# Minibinder mutations at the interface with a Pyrobaculum protein

The target is a CobQ/CobB/MinD/ParA nucleotide binding domain-containing protein from Pyrobaculum.

Target sequence: MKICITSGSKGGTGKTTFAEILAYVWKALGAPVALTKPFAKSVNNGMSVIDFPAFTLNDKRHLEALLRCNALVYVVDEDYQTLAAVELIHTLARKEVLGVVVNKIVRRPSKEFVKLYSKLGEVYIVRFDEEMAVHRAVGIPPYKIRSMATIDMAKAAVEIFREAGNIKTQKANGACAASCCHSAVKKSCY

Starting binder: MSRRARYALALLEALRHMFPDASFREIIEMIADEGTAREAVEVLEEHPDDEEAREVAREYRRR

Folding the sequences together gives this model.
Amino acid sequence: MKICITSGSKGGTGKTTFAEILAYVWKALGAPVALTKPFAKSVNNGMSVIDFPAFTLNDKRHLEALLRCNALVYVVDEDYQTLAAVELIHTLARKEVLGVVVNKIVRRPSKEFVKLYSKLGEVYIVRFDEEMAVHRAVGIPPYKIRSMATIDMAKAAVEIFREAGNIKTQKANGACAASCCHSAVKKSCY
Amino acid sequence: MSRRARYALALLEALRHMFPDASFREIIEMIADEGTAREAVEVLEEHPDDEEAREVAREYRRR
Repeated sequence: MKICITSGSKGGTGKTTFAEILAYVWKALGAPVALTKPFAKSVNNGMSVIDFPAFTLNDKRHLEALLRCNALVYVVDEDYQTLAAVELIHTLARKEVLGVVVNKIVRRPSKEFVKLYSKLGEVYIVRFDEEMAVHRAVGIPPYKIRSMATIDMAKAAVEIFREAGNIKTQKANGACAASCCHSAVKKSCY
Repeated sequence: MSRRARYALALLEALRHMFPDASFREIIEMIADEGTAREAVEVLEEHPDDEEAREVAREYRRR
């Protein structure tokens, strides 16, 4: 199952940081997950989190790779250029969207941006935290950084894990009401 | 188990892996959202095999 992380043609939204946290959280929850780039050789097992670079629609190779994804996660900011870029991808790809991660929120999210991004999928707010920015700049893995951004991304990653599990179960069996484990001390089926 | 409890359990497990040196108390404080923290505490109380988890749950409830 290919879960692709994108912001369309707009870079600098924090896609790679979120992709790293997403893959780490999913591994911690017991999923066989690989974090990859587009065009990496796929393995016939588990989940693949694919971290896309910013790309324009003239880039046919990246567009074709995106169209092979099973579902998308948008990582965005409160920038109208980012909104336009992601809306364009959303219209063309017509893929299932597991979430819209609205990153770098300094105080509170804009009601207008939440409304506009909610049209694309479930919105998850990630607060800006200088601790994330400073430590990422020196190469520290984001899942080791104690910051508000890390916690918000982990929360989104857990919710997106459940959504990805629902898609897999629905395709295999049509309807699945009890897809998750209920034991706190066992590896979760999340 | 309720959907909220499953979410709280999953978040607890993820944060424990990310921050292995953090205590259960520190993890509950990182969650910050009182609804999710309450669900996490309730999950901890349902695990009689883990004395640390029960102690954290008792401390949280004494507030």

All structures and binding effects here are computed predictions, not measurements.

## Helix 1 and the following loop

Scoring the binder mutation Arg6→Glu suggests essentially unchanged binding, so the starting binder remains the working design. Arg6 rests against target Tyr190, whereas Glu6 finds no lasting partner. That packing appears dispensable.

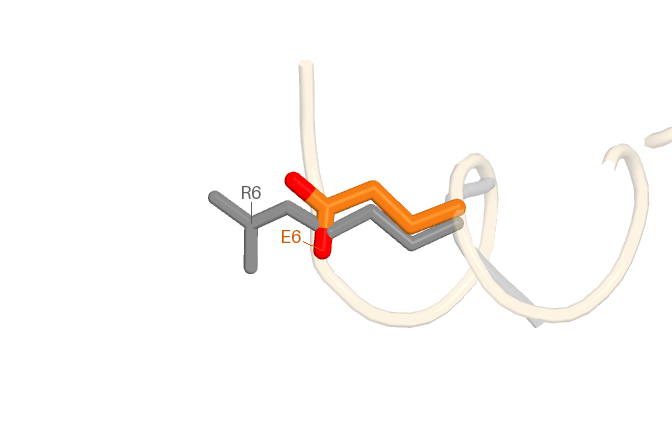
Arg6→Glu, with the old binder overlaid on the new pose, the old side chain gray and the new orange; target residues, blue elsewhere, are too distant to appear. Only one of the repeated predictions is pictured each time, with dashes for its possible hydrogen bonds; only those that persist from model to model count as bonds in the text.

The modeled complex suggests that Ala22→Leu loosens binding. The larger loop residue presses against target Arg146, which alanine only grazes, but binder Glu26 loses its salt bridge to that arginine and Met30 its packing there. Binder Arg6 also leaves target Tyr190. Leucine may displace more useful partners of Arg146.

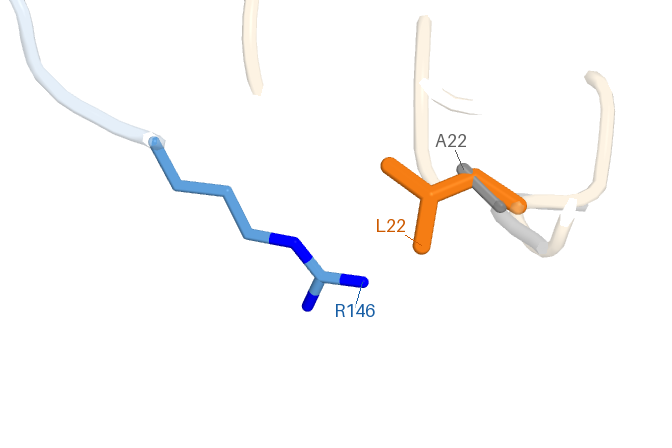
Ala22→Leu beside target Arg146.

Following Leu15→Pro, predicted binding is sharply reduced. Leu15 only skims target Ile151 and Ala154, yet this candidate cannot be placed reliably on the target. Proline lacks the amide hydrogen needed for helical hydrogen bonding and probably distorts helix 1.

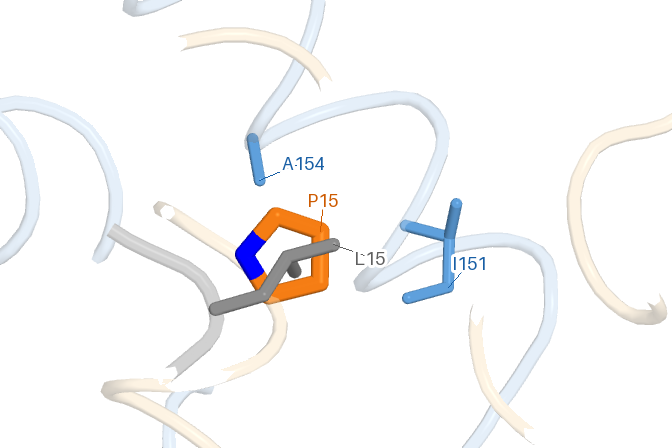
Leu15→Pro with target Ile151 and Ala154.

The Arg3→Ser + Tyr7→Trp candidate is predicted to be a much weaker binder than the working design. Both positions lose backbone hydrogen bonds to target Tyr190, and Trp7 keeps target Val158 but exchanges Glu159 for Phe161 and Arg162. Binder Leu15 and Thr36 gain contacts, while Glu26 and Ile31 lose polar links to target Arg146 and Lys155, respectively. Neither mutation can be blamed alone.

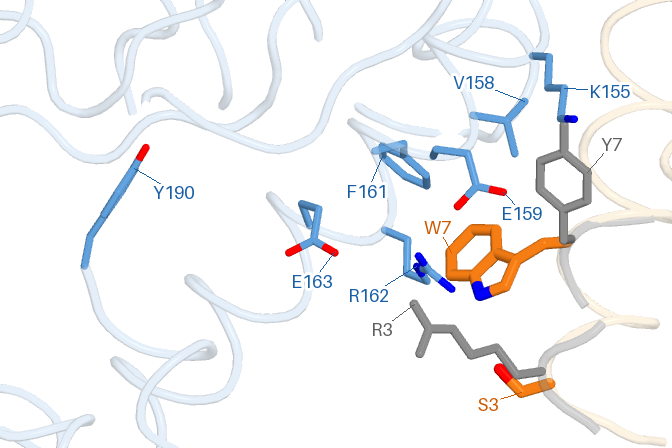
Arg3→Ser + Tyr7→Trp near target Val158, Glu159, Phe161, Arg162 and Tyr190.

## Around target Ile151, Lys155 and Tyr24

Scoring Ile31→Tyr + Val43→Ala suggests far poorer binding. Position 31 trades its backbone hydrogen bond to target Lys155 for packing against Ile151. The binder shifts, bringing its Phe19 onto target Thr150 but pulling Arg6 and Ala10 off target Tyr190 and Leu29. Position 43 lies outside the interface, though a smaller residue there could disturb the fold.

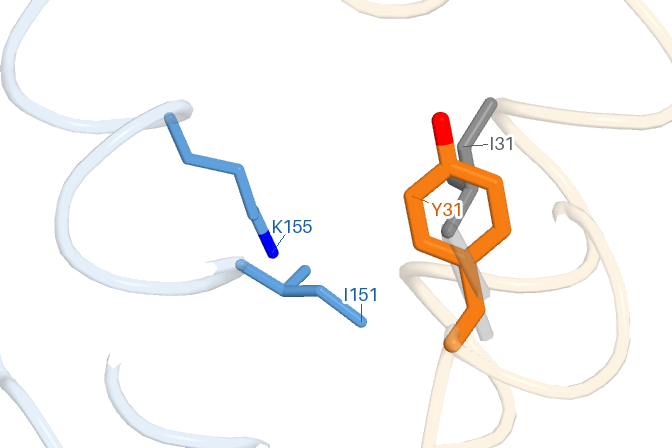
Ile31→Tyr with target Ile151 and Lys155.

In the modeled complex, Ala10→Leu + Phe19→Tyr leaves binding about the same. Leu10 keeps target Leu29 and reaches Val158 and Arg162 instead of Tyr190. Tyr19 stays against target Ile145 and Arg146, swaps Lys144 for Ile151, and hydrogen-bonds to the Ile145 backbone. Gains and losses may cancel, and the pair is not kept.

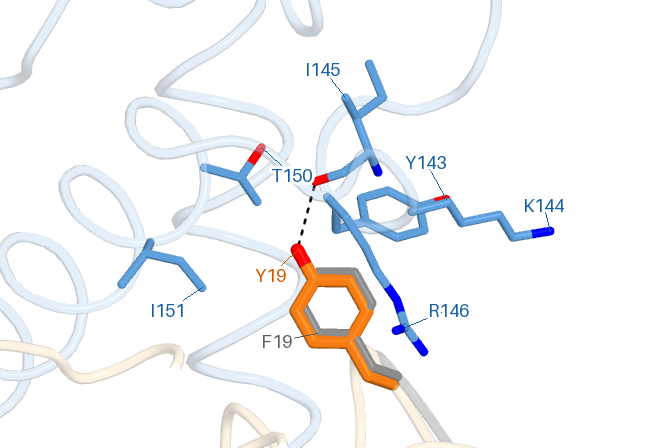
Phe19→Tyr near target Lys144, Ile145, Arg146 and Ile151.

After Met18→Tyr + Val43→Ile, predicted binding falls steeply, and no dependable pose emerges. Met18 fits among target Tyr24, Tyr143 and Ala154, where a rigid ring may be unable to replace a flexible chain. An indirect effect from position 43 in helix 3 remains possible.

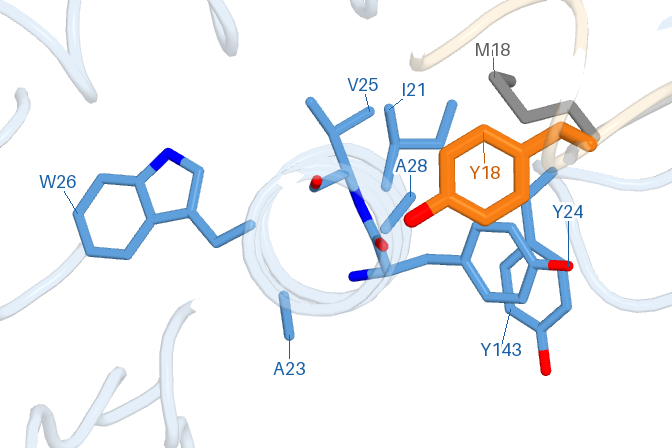
Met18→Tyr overlaid on the earlier design's pose, with target Tyr24, Val25 and Tyr143.

The His17→Val candidate is a roughly equivalent binder in the prediction and is set aside. Valine retains packing with target Ala28 and replaces a backbone hydrogen bond to Tyr24 with packing, while binder Arg6 leaves target Tyr190. The histidine ring seems unnecessary.

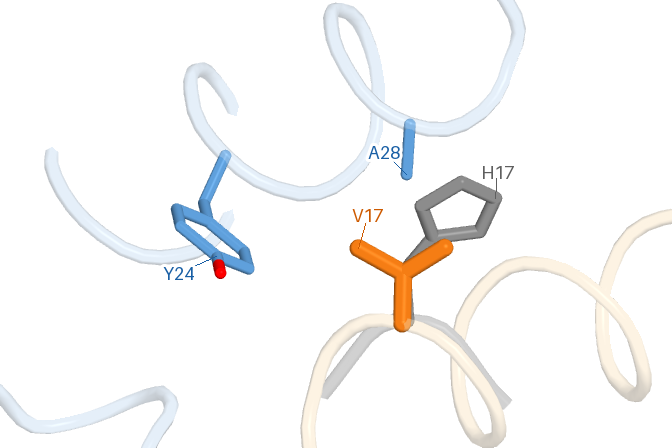
His17→Val with target Tyr24 and Ala28.

Scoring His17→Ala + Ala32→Glu suggests better binding, and both mutations enter the working design. Ala17 keeps the backbone hydrogen bond to target Tyr24 but gives up Ala28, and binder Leu11 leaves target Ala154. Loop position 32, previously unengaged, forms salt bridges with target Arg127 and Lys155 despite the like charge of nearby Asp152. These bridges plausibly help, although this candidate does not separate the two mutations.

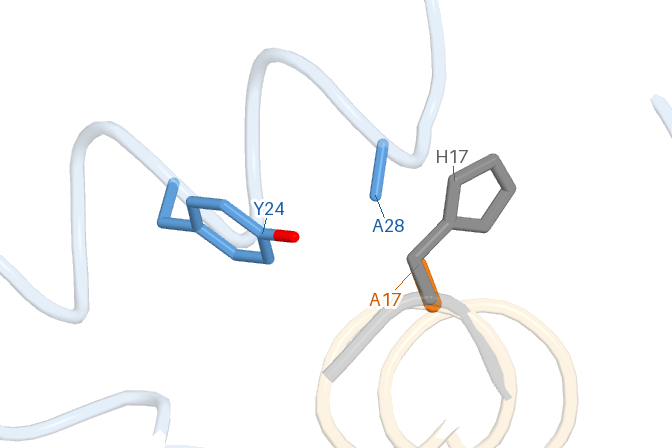
His17→Ala with target Tyr24 and Ala28.

## Helix 1 and the loop after helix 2

The model suggests that Tyr7→Phe + Ile31→Phe hardly changes binding, and neither is retained. Phe7 still lies against target Val158 and Glu159 and adds Lys155, so the hydroxyl appears dispensable. Phe31 preserves the backbone hydrogen bond to Lys155, while binder Arg6 loses target Tyr190.

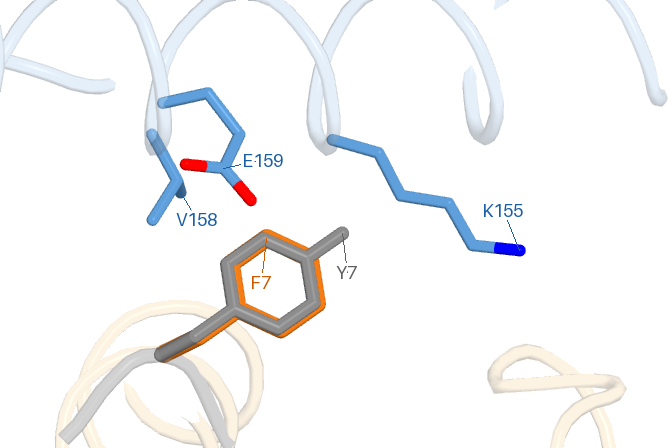
Tyr7→Phe with target Lys155, Val158 and Glu159.

Following Leu9→Arg, predicted binding is enhanced, and the mutation is carried forward. Neither residue touches the target consistently, and binder Arg6 loses its packing with target Tyr190. The contacts do not explain the gain.

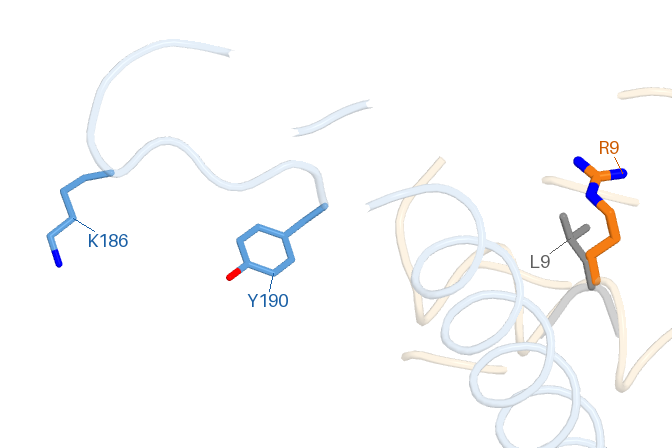
Leu9→Arg with target Lys186 and Tyr190.

Set against the working design, Glu32→Trp is expected to bind much more weakly. Tryptophan forfeits the salt bridges to target Arg127 and Lys155 and finds no stable replacement. Binder Arg3 also loses a salt bridge to target Glu159, and binder Ile31 its backbone hydrogen bond to Lys155. Aromatic bulk seems a poor substitute for charge here.

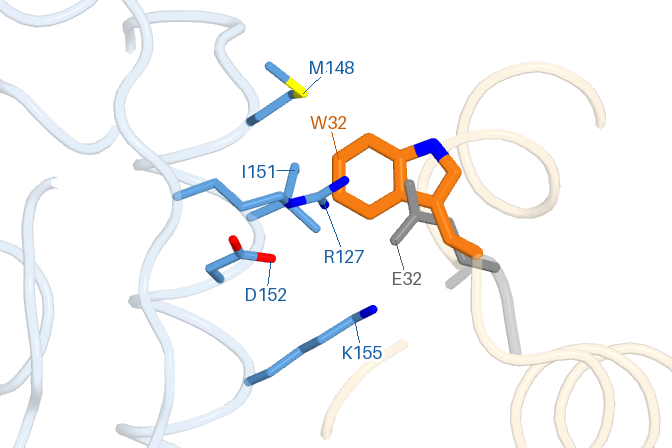
Glu32→Trp near target Arg127, Asp152 and Lys155.

Scoring Ala10→Gly + Glu51→Pro suggests similar binding, leaving the working design as it is. Ala10 sits against target Leu29, whereas glycine merely brushes Leu29 and Val158. Binder Glu13 also loses Leu29, perhaps offset by binder Leu11 reaching Val158. Position 51 in helix 4 has no steady partner in either form.

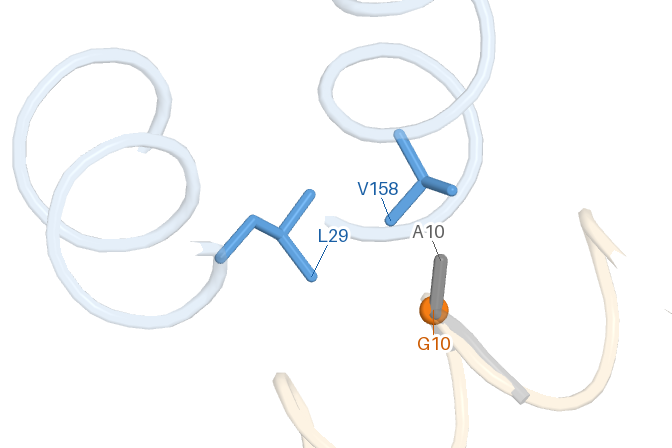
Ala10→Gly with target Leu29 and Val158.

The modeled complex suggests that Leu15→Phe + Glu55→Arg makes little difference to binding, and the pair is dropped. Leu15 scarcely reaches target Ala154, while Phe15 lies against Ile151 and Lys155. Binder Ala17 and Met18 gain backbone hydrogen bonds to target Lys144, but binder Met30 loses target Arg146. Position 55 stays unengaged. Added contact need not improve the prediction.

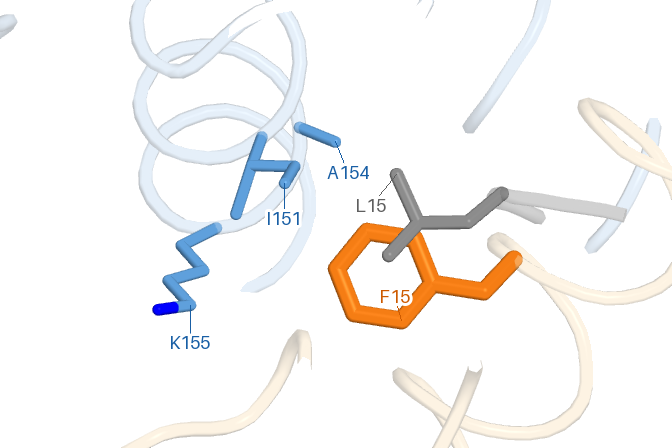
Leu15→Phe with target Ile151, Ala154 and Lys155.

With Glu32→Leu, predicted binding is greatly reduced. Leucine is close to glutamate in size but cannot form salt bridges, and it only grazes target Arg127 and Lys155. Together with the tryptophan result, this points to negative charge as the useful property at position 32.

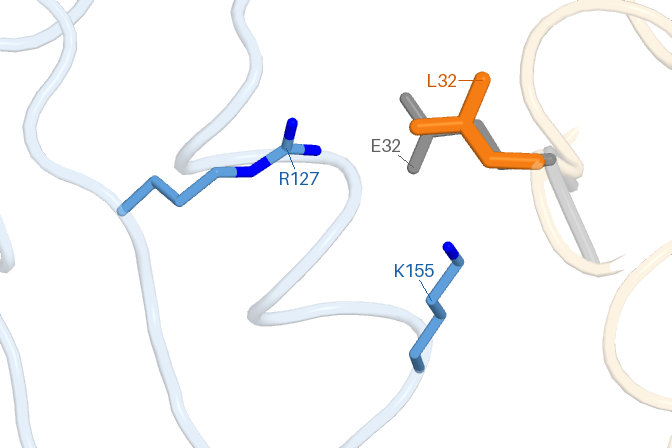
Glu32→Leu with target Arg127 and Lys155.

## Target Leu29, Arg162 and the C-terminus

The Arg6→Glu + Glu13→Ile candidate is predicted to be a stronger binder and becomes the working design. Position 6, unengaged beforehand, forms a salt bridge with target Arg162. Ile13 keeps target Leu29 and adds Cys189 and Tyr190, a patch that should suit a nonpolar side chain. Binder Arg3 gains a salt bridge to target Glu163, binder Arg9 hydrogen-bonds to the Cys189 backbone, and binder Leu12 meets Tyr190. Arg6→Glu alone was neutral in the starting binder, which hints at a role for Ile13, but the changed background leaves the credit uncertain.

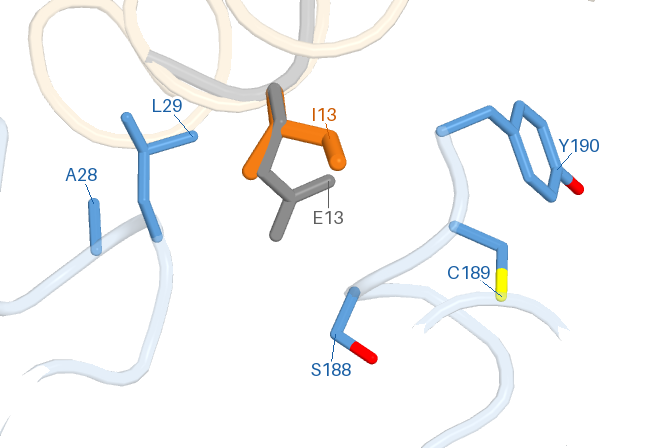
Glu13→Ile, with the old binder overlaid on the new pose, near target Leu29, Cys189 and Tyr190.

Scoring Ala10→Gly + Ala57→Gly suggests about the same binding, so neither is adopted. Gly10 again reduces packing with target Leu29 to a light touch, and position 57 stays off the interface. Binder Leu44 reaches target Tyr190, and binder Glu32 no longer sits close to target Asp152. The Ala10 methyl group appears to matter little.

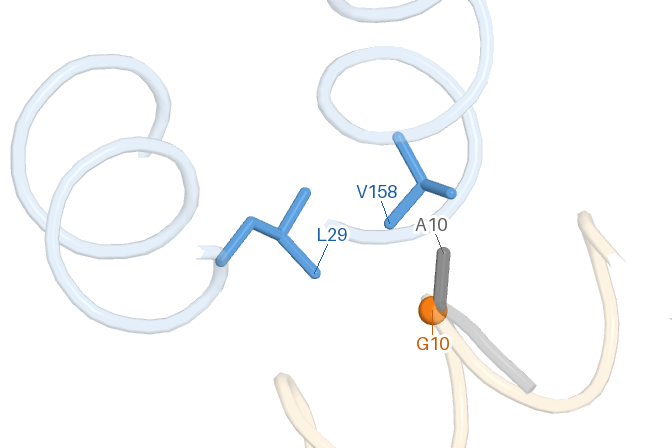
Ala10→Gly beside target Leu29 and Val158.

The model suggests that Arg3→His + Asp50→Trp loosens binding. His3 replaces a like-charge approach to target Arg162 with a hydrogen bond but sacrifices the salt bridge to Glu163. Trp50 loses the hydrogen bond and packing that loop residue Asp50 makes with target Tyr190. The binder shifts, and its Leu12 and Arg16 also release Tyr190. Either mutation could be responsible.

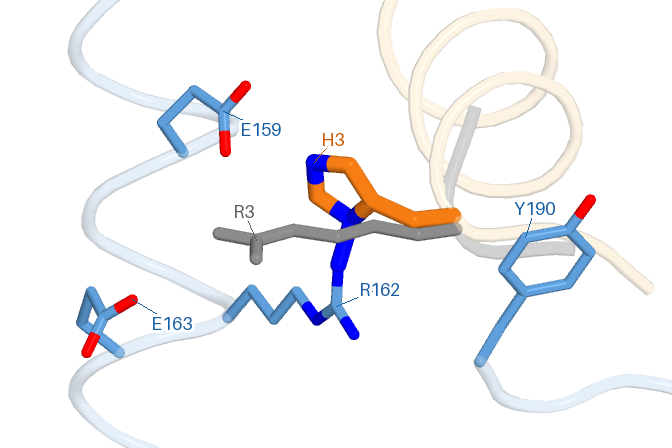
Arg3→His with target Glu159, Arg162, Glu163 and Tyr190.

## The whole interface

The best design carries Arg6→Glu + Leu9→Arg + Glu13→Ile + His17→Ala + Ala32→Glu. It is predicted to bind far better than the starting binder, with a confidently modeled interface.

Final binder: MSRRAEYARALLIALRAMFPDASFREIIEMIEDEGTAREAVEVLEEHPDDEEAREVAREYRRR

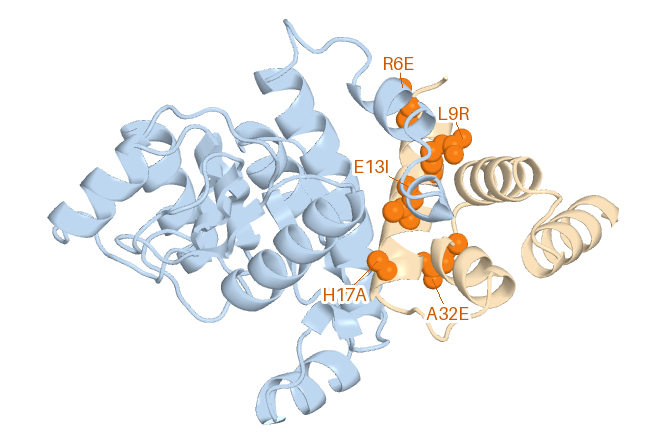
The final complex, with the target pale blue, the binder pale orange and side chains that differ from the start as orange spheres.

The predictions most clearly favor glutamate at binder position 32, facing target Arg127 and Lys155. With less certainty about individual contributions, they favor binder Glu6 and Arg3 opposite target Arg162 and Glu163, and a nonpolar residue at 13 against target Leu29, Cys189 and Tyr190. Binder Leu12, Arg16 and Asp50 help surround that tyrosine. Arginine is preferred to leucine at 9, for unclear reasons.

The favored binder also retains flexible Met18, aromatic rings at 7 and 19, Glu26 paired with target Arg146, and a backbone hydrogen bond from 31 to target Lys155. Positions 10 and 17 tolerate several side chains. The predictions argue against hydrophobic replacements for Glu32, proline at 15 and leucine at 22. Trp7, Tyr18, Tyr31, Trp50 and replacements for Arg3 or Val43 also warrant caution, although each appears only within a disfavored pair.